# A nanobody against a PqqD family protein

The target is a PqqD family protein from an uncultured Eubacterium species.

Target sequence: MKQTDGYLLRKVAEDYVLVPYGKRTEEVSQLITLSETAAFIYQCAGVADSLDDLVQMVCREYAADAAVVREDVCNVLTVLKTQGVLS

Starting nanobody, numbered sequentially along the chain: QVKLEESGGGLVQAGGSLRLSCAASGRTSSIEVVGWFRQTPGKERELVAAINLINGNTHYADSVKGRFTISRDNAKSTVYLQMNSLKPEDTAVYYCAALSGRYEKSYWGPGTQVTVSS

In silico complex, binder last:
Amino acid sequence: MKQTDGYLLRKVAEDYVLVPYGKRTEEVSQLITLSETAAFIYQCAGVADSLDDLVQMVCREYAADAAVVREDVCNVLTVLKTQGVLS
Amino acid sequence: QVKLEESGGGLVQAGGSLRLSCAASGRTSSIEVVGWFRQTPGKERELVAAINLINGNTHYADSVKGRFTISRDNAKSTVYLQMNSLKPEDTAVYYCAALSGRYEKSYWGPGTQVTVSS
Repeated sequence: MKQTDGYLLRKVAEDYVLVPYGKRTEEVSQLITLSETAAFIYQCAGVADSLDDLVQMVCREYAADAAVVREDVCNVLTVLKTQGVLS
Repeated sequence: QVKLEESGGGLVQAGGSLRLSCAASGRTSSIEVVGWFRQTPGKERELVAAINLINGNTHYADSVKGRFTISRDNAKSTVYLQMNSLKPEDTAVYYCAALSGRYEKSYWGPGTQVTVSS
């Protein structure tokens, strides 16, 4: 998995926002809002070697059941990929 | 509350085509993304294709790129998966899902079986 270049992750109130910068602003004009957990998954996706690795990172952070975490991670990854911030 | 229902599955020969439909009803205004997922027995569910209903962007799994096309009918609250050049390894139960950027809510259909014979 690979984060798309040209986004900055910023915390805004209770949420997180991916803010396009530089050349990315020519393609994207809207901010992308993420929950705290979705933002964590986004950050881990940048360094995870696989889906299983990412699920394990999330399980360690939240002390949650792997089957539940895997479903949530897959859903978040689907949203991030269609938003164009992850590939 | 959102309700999803898949249709269009069935048995098809390798090289053939099928078109799946995902009809959404209820309070659909909160849906950001519709995705098609598939699952075979003994394996984990995998993403096949997804469309962002706000910006129109699409995403495909590498295994289906060039063969499958996801689209929507704005008038009918329906998302389609056109599956061409089907292979036996595409055999699975296909689920549609409604997702949001805040992952706390997801909605799933009951699934439709696709079987591709060689």

All structures here are computed, and every statement about binding is a prediction drawn from a modeled interface, not a measurement.

## CDR3 and the target's strand

Trial 1 makes the CDR3 replacements R102K and Y103K, and predicted binding is essentially unchanged. Lysine at 102 preserves the positive charge and the salt bridge to target D15, and also rests against target T33. K103 gives up the tyrosine's packing on target T37, D72 and V76, while binder G101 gains a backbone hydrogen bond with target S35. Gains and losses may cancel. The starting sequence remains the working design.

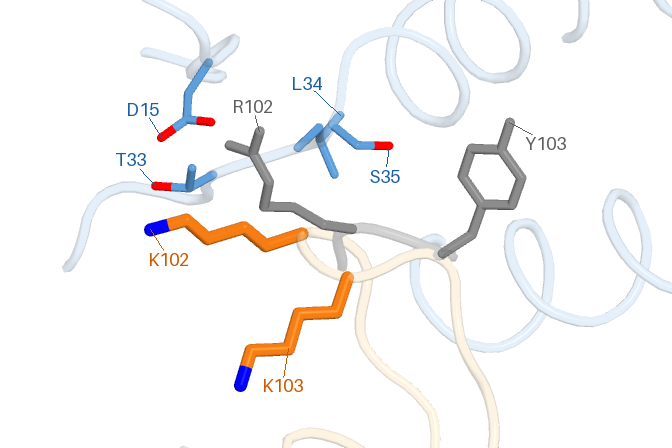
R102K and Y103K near target D15, T33 and S35, with the old binder laid onto the new pose (old side chains gray, new ones orange, target residues blue). Dashes in these pictures mark polar contacts in a single prediction; a bond that most other predictions lack is treated as absent in the text.

## CDR2 and CDR3 along the target's helix

Trial 2 combines N52G, N55W and N57D in CDR2, and the variant is predicted to bind more weakly. In the working design, N52 lies against target T82, N57 hydrogen-bonds to the T82 backbone, and N55 grazes T82 and Q83. The model cannot place the variant reliably, so its new contacts are unknown. One possibility is that D57, whose charged side chain donates no hydrogen bond, cannot stand in for asparagine.

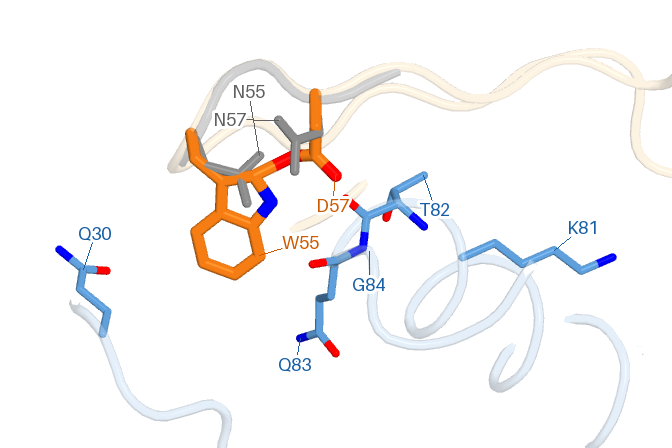
N55W and N57D overlaid on the earlier pose, near target K81, T82 and Q83.

With L99F and S106N in trial 3, predicted affinity falls. Binder L99 sits on target N75, T78 and V79, and binder S106 hydrogen-bonds to N75. Both replacements add bulk against the same stretch of helix, which may crowd it, although no dependable pose emerges to show this.

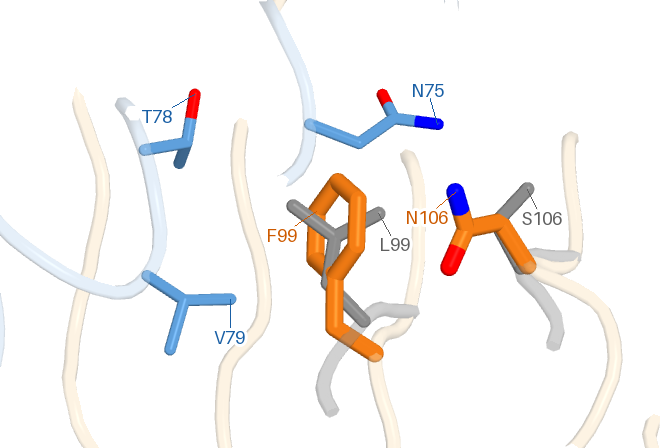
L99F and S106N overlaid on the earlier pose, beside target N75, T78 and V79.

Trial 4 pairs N52H with L99V, and predicted binding is reduced. Histidine brings a ring to where asparagine met target T82, while valine may be too short to cover leucine's patch on the helix. The variant's placement is uncertain, and either replacement could be responsible.

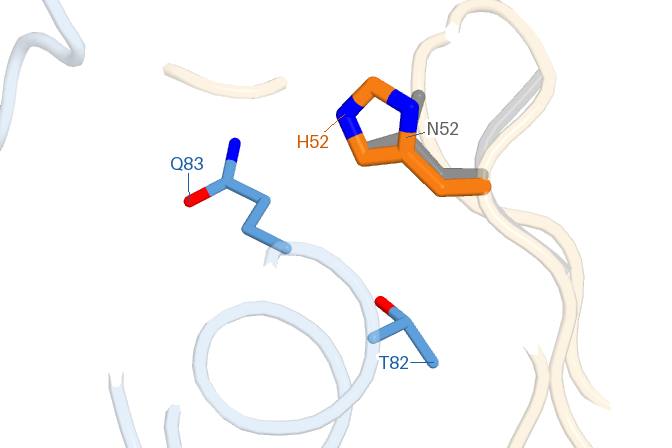
N52H near target T82 and Q83.

## Position 101 and the surrounding loops

Trial 5 introduces I54G and G101S, and the design is predicted to bind more tightly. Binder G101 only skimmed target T33, L34, S35, A38 and V79. S101 forms a backbone-to-backbone hydrogen bond with S35 and packs on V79, and binder R102 now leans on T33. Meanwhile binder Y103 leaves target D72 and V76, and G54 loses isoleucine's faint contact with target Q30. Closer pairing with the target's backbone plausibly explains the gain, though the replacements are not tested separately. Both enter the working design.

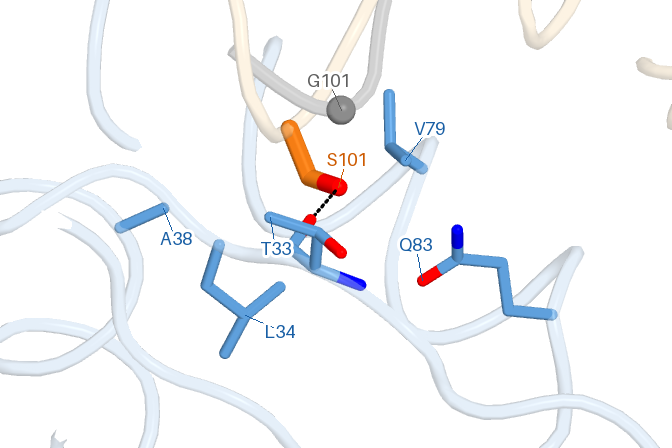
G101S among target T33, L34, A38 and V79.

In trial 6, V33P and S101E make the nanobody much less likely to bind, by the model. Binder V33, in CDR1, shares target V79 with S101. Proline removes a backbone NH and constrains the chain, while glutamate brings a charge to largely nonpolar surroundings. Either could be costly, and the model finds no convincing arrangement for the pair.

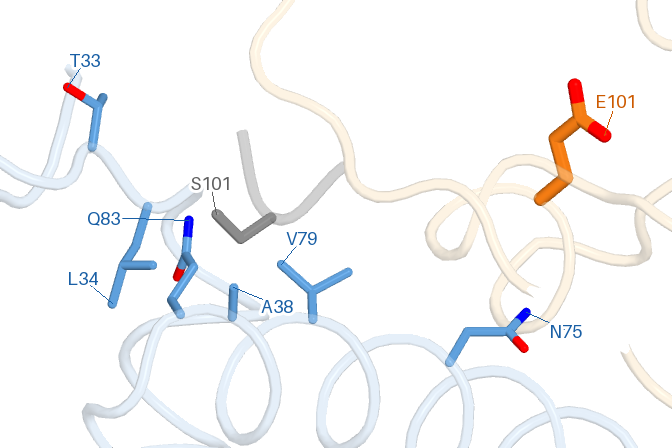
S101E overlaid on the earlier pose, near target L34, A38 and V79.

Trial 7 tests N57R and L99Y, and predicted affinity falls sharply. By now binder N57 only brushes target T82 and Q83, whereas L99 still packs on N75 and T78. The variant has no reliable pose. Phenylalanine, valine and tyrosine at 99 have each accompanied a predicted loss, suggesting that leucine's shape suits this surface, though each came with another replacement.

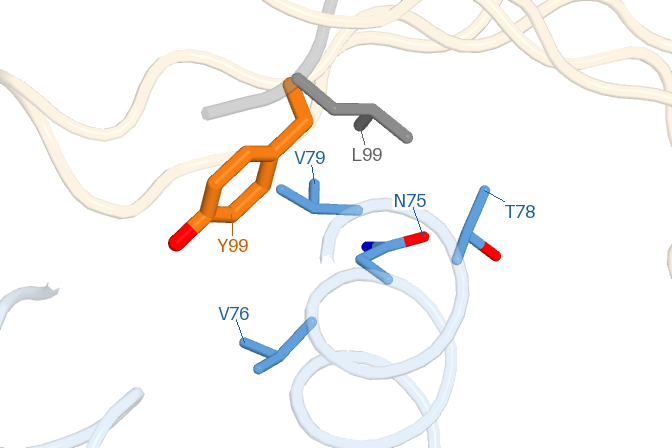
L99Y beside target N75, T78 and V79.

V33L and S101L, in trial 8, give a variant predicted to bind far worse. Both original residues touch target V79, and leucine is a chemically reasonable partner for valine. Two enlarged side chains may simply need more room than there is, but the complex is too uncertain to confirm that.

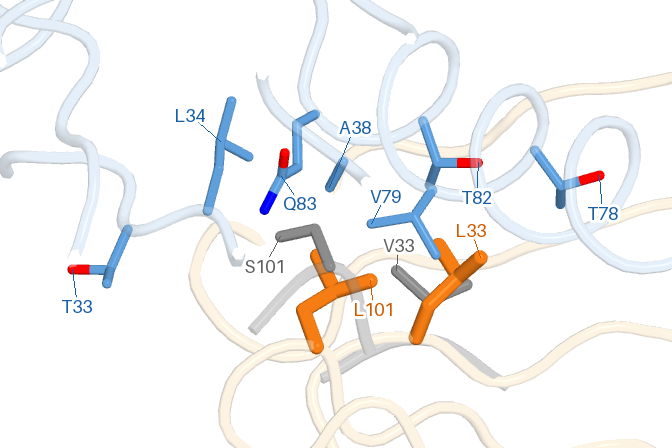
V33L and S101L overlaid on the earlier pose, around target V79.

## The CDR2 edge and the CDR3 anchor

Trial 9 makes N52D and K105R, and predicted binding is improved. Binder N52 had only a marginal contact with target T82 and Q83, whereas D52 hydrogen-bonds to target Q30. A carboxylate is a good acceptor for a glutamine amide, so this bond is a reasonable explanation. Neither lysine nor arginine at 105 holds a steady target contact here, but an indirect contribution remains possible. The working design takes both replacements.

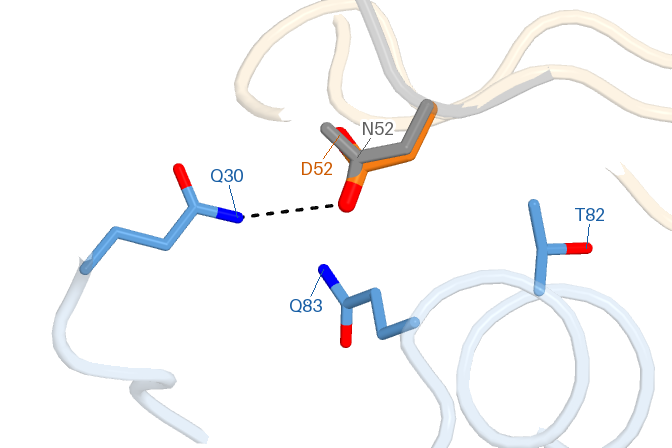
N52D with target Q30, T82 and Q83.

After S101H and R102Y in trial 10, the nanobody is predicted to bind much more weakly. Tyrosine cannot reproduce arginine's salt bridge with target D15, and histidine puts a ring where serine fits against V79 and pairs with S35. Crowding is plausible, but the model does not settle on a pose.

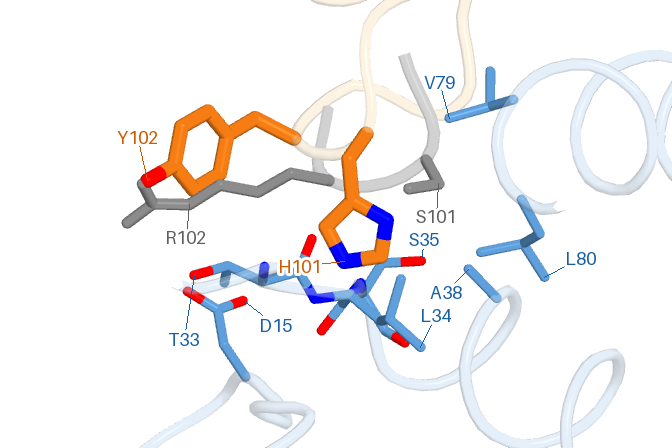
S101H and R102Y overlaid on the earlier pose, near target D15, S35 and V79.

Trial 11 brings A50I and N55S into CDR2, and predicted binding is greatly reduced. Binder A50 packs its single methyl group on target T82, while N55 is only loosely near Q30 and Q83. No trustworthy pose is available, but the bulkier isoleucine might hold the helix away.

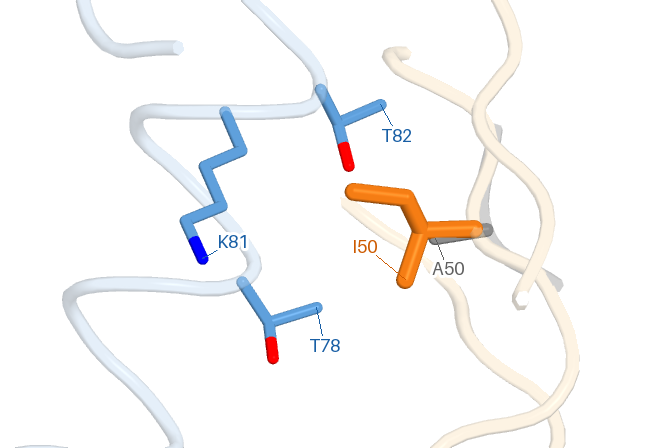
A50I overlaid on the earlier pose, facing target T78, K81 and T82.

For D52S and R102S in trial 12, predicted affinity stays about level. Binder S52 hydrogen-bonds to target Q83 instead of Q30, and binder N55 also bonds to Q83. S102 still packs on target T33 but loses the D15 salt bridge, and binder E104 loses a hydrogen bond to target S35. The salt bridge therefore seems dispensable, at least when new polar contacts appear elsewhere. The working design is kept.

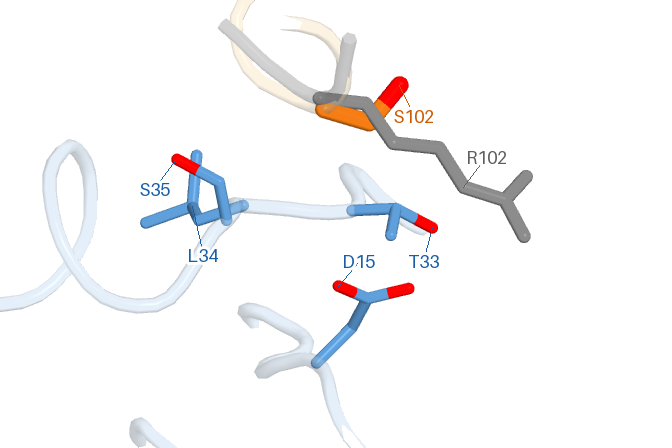
R102S near target D15, T33 and S35.

## Binder residues facing the helix and strand

Trial 13 combines A50L, I51F and S101Q, and the result is predicted to bind far worse. Binder A50 rests on target T82, I51 scarcely reaches it, and S101 lies against V79. All three side chains grow, which may prevent close approach, although the new contacts cannot be read with confidence.

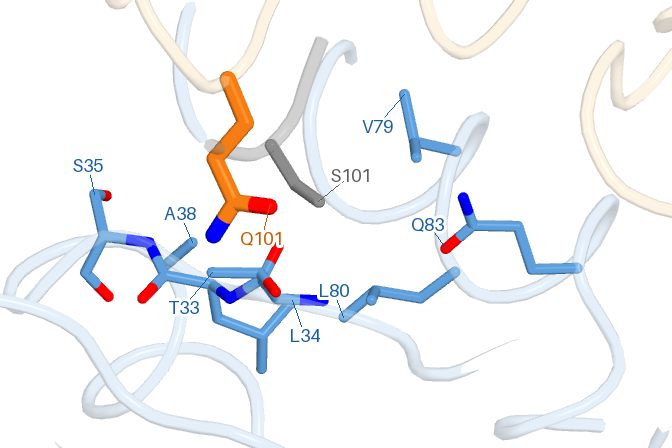
S101Q overlaid on the earlier pose, near target L34, S35 and V79.

In trial 14, R102H and S106R cause a large drop in predicted affinity. H102 loses both the salt bridge to target D15 and the packing on T33, and merely grazes S35. R106 makes no lasting contact where serine lightly touched target N75, and binder E104 loses its hydrogen bond to target T37. Since trial 12 tolerates losing the salt bridge, the wider loosening of CDR3 is the likelier cause.

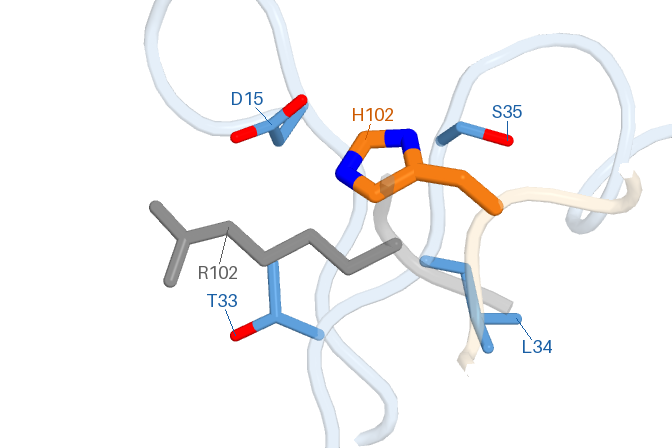
R102H near target D15, T33 and S35.

Trial 15 pairs A50S with S106H, and the model rates the variant much less likely to bind. Serine adds a polar hydroxyl to alanine's contact with target T82, and histidine adds bulk beside target N75. The pose is unresolved. Every enlargement tried at 106 has come with a predicted loss, though never on its own.

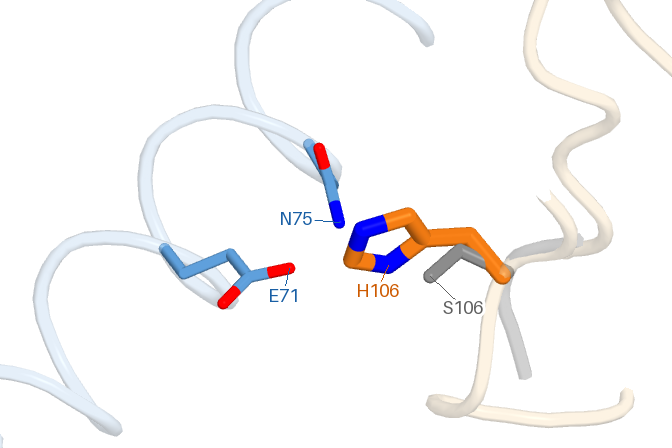
S106H overlaid on the earlier pose, near target E71 and N75.

With V33Y, N55Y and R102L in trial 16, predicted binding is strongly reduced. Tyrosine may overfill the place where binder V33 meets target V79 and T82. A second ring replaces the peripheral N55, and leucine at 102 cannot pair with the charge of target D15. Without a credible pose, these effects cannot be ranked.

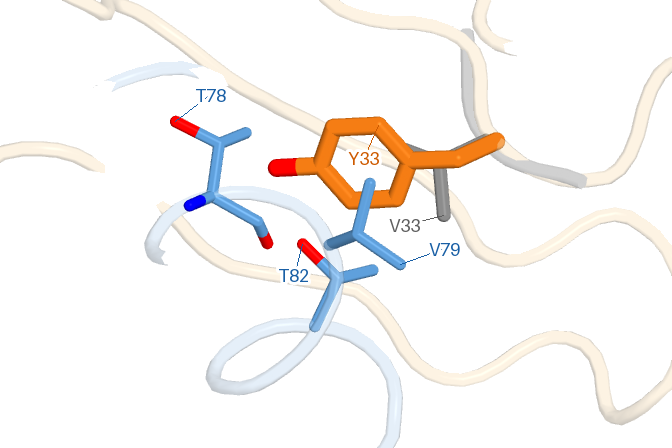
V33Y overlaid on the earlier pose, against target T78, V79 and T82.

## CDR3 between the strand and the helix

Trial 17 makes G54I, S101G and S106G, and predicted affinity rises. The first two replacements restore starting residues, but binder I54 now packs on target Q30. G101 keeps the backbone hydrogen bond with target S35 despite losing the packing on V79, so that bond does not require serine. G106, like the serine before it, only brushes target N75.

Binder E104 also changes partners. It gives up a hydrogen bond to target T37, bonds to the backbone of A38, packs on D72 and uses its own backbone to bond to N75. The glycines may give CDR3 the freedom to settle this way, although no replacement is isolated. All three are carried into the working design.

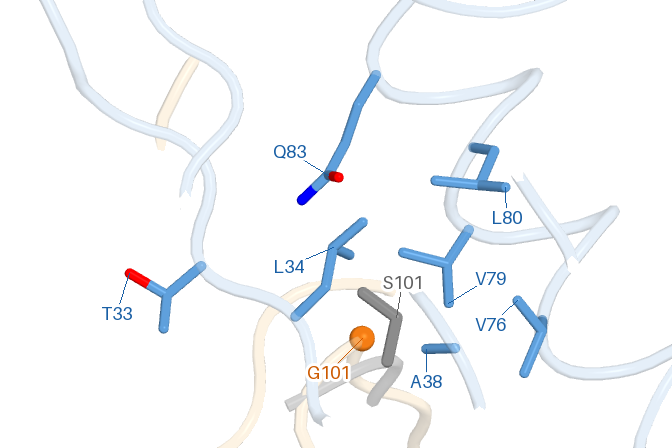
S101G among target L34, A38, V76 and V79.

Trial 18 tests V33L, G101L and Y103K, and the variant is predicted to bind far more weakly. Binder Y103 has no steady target contact to lose, whereas V33 packs on target V79 and T82, and G101 pairs with S35. No clear pose forms. Suspicion falls on the two leucines, which also appeared together in trial 8.

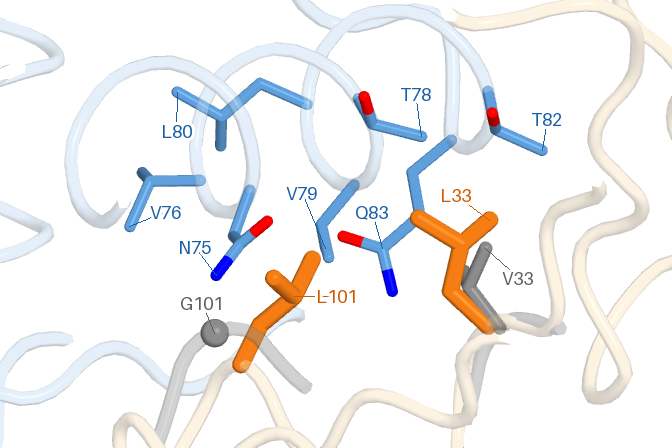
V33L and G101L overlaid on the earlier pose, near target V76, V79 and T82.

In trial 19, V33L, L53W and G101L lower predicted affinity steeply. Binder L33 still packs on target V79 and T82, and position 53 makes no steady contact before or after. L101 keeps the S35 bond and reaches target L34, V76, V79 and L80, an attractive hydrophobic fit when viewed alone. Yet binder F37 loses its packing on target T78, E44 on R70, and A50 on T82. The added bulk may shift the nanobody, so that a local gain costs contact along the helix.

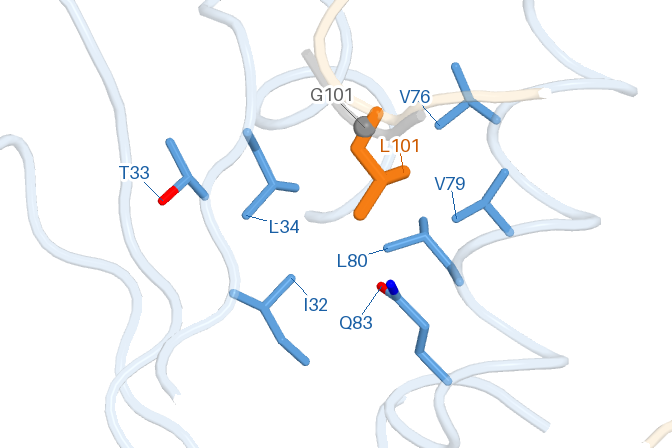
G101L among target L34, V76, V79 and L80.

## The whole interface

The best design overall comes from trial 17. It differs from the start by N52D, K105R and S106G, and is predicted to bind far more tightly, with a confidently modeled interface.

Final sequence: QVKLEESGGGLVQAGGSLRLSCAASGRTSSIEVVGWFRQTPGKERELVAAIDLINGNTHYADSVKGRFTISRDNAKSTVYLQMNSLKPEDTAVYYCAALSGRYERGYWGPGTQVTVSS

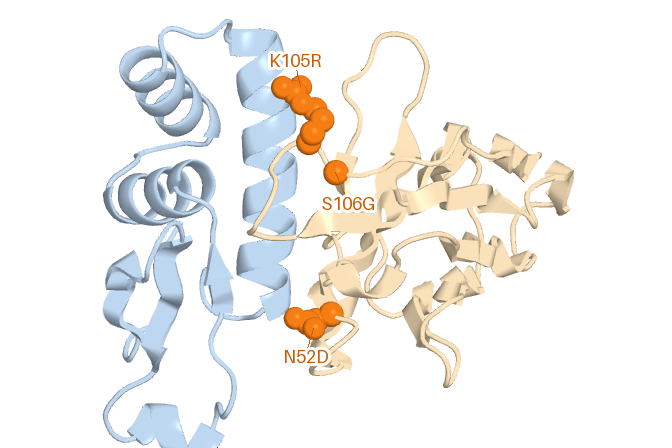
The final complex, with the target pale blue, the binder pale orange and side chains that differ from the start as orange spheres.

The predictions favor a binder that lies closely along the target helix from R70 to T82. Binder V33 and L99 supply medium-sized aliphatic side chains against V79 and its neighbors, and the small A50 meets T82. Framework F37 and L47 cover target T78, H59 rests on K81 and T82, and the acidic E44 forms a salt bridge with R70.

In CDR3, the predictions favor glycine or serine at 101, with the backbone paired to target S35, and glycine or serine at 106. Binder E104 hydrogen-bonds to target S35, A38 and N75, while the basic R105 now forms a salt bridge with D72 and a backbone hydrogen bond to N75. At 102, arginine, lysine and serine all pack on target T33 and appear acceptable. In CDR2, I54 packs on target Q30, and a small polar residue suits 52, although the D52 bond to Q30 is not among the final contacts.

The predictions disfavor larger side chains at binder positions 33, 50, 101 and 106, rings at 102, and departures from leucine at 99. Because these replacements always came in combination, they mark likely limits, and the common lesson is to avoid bulk that could disturb the fit along the helix.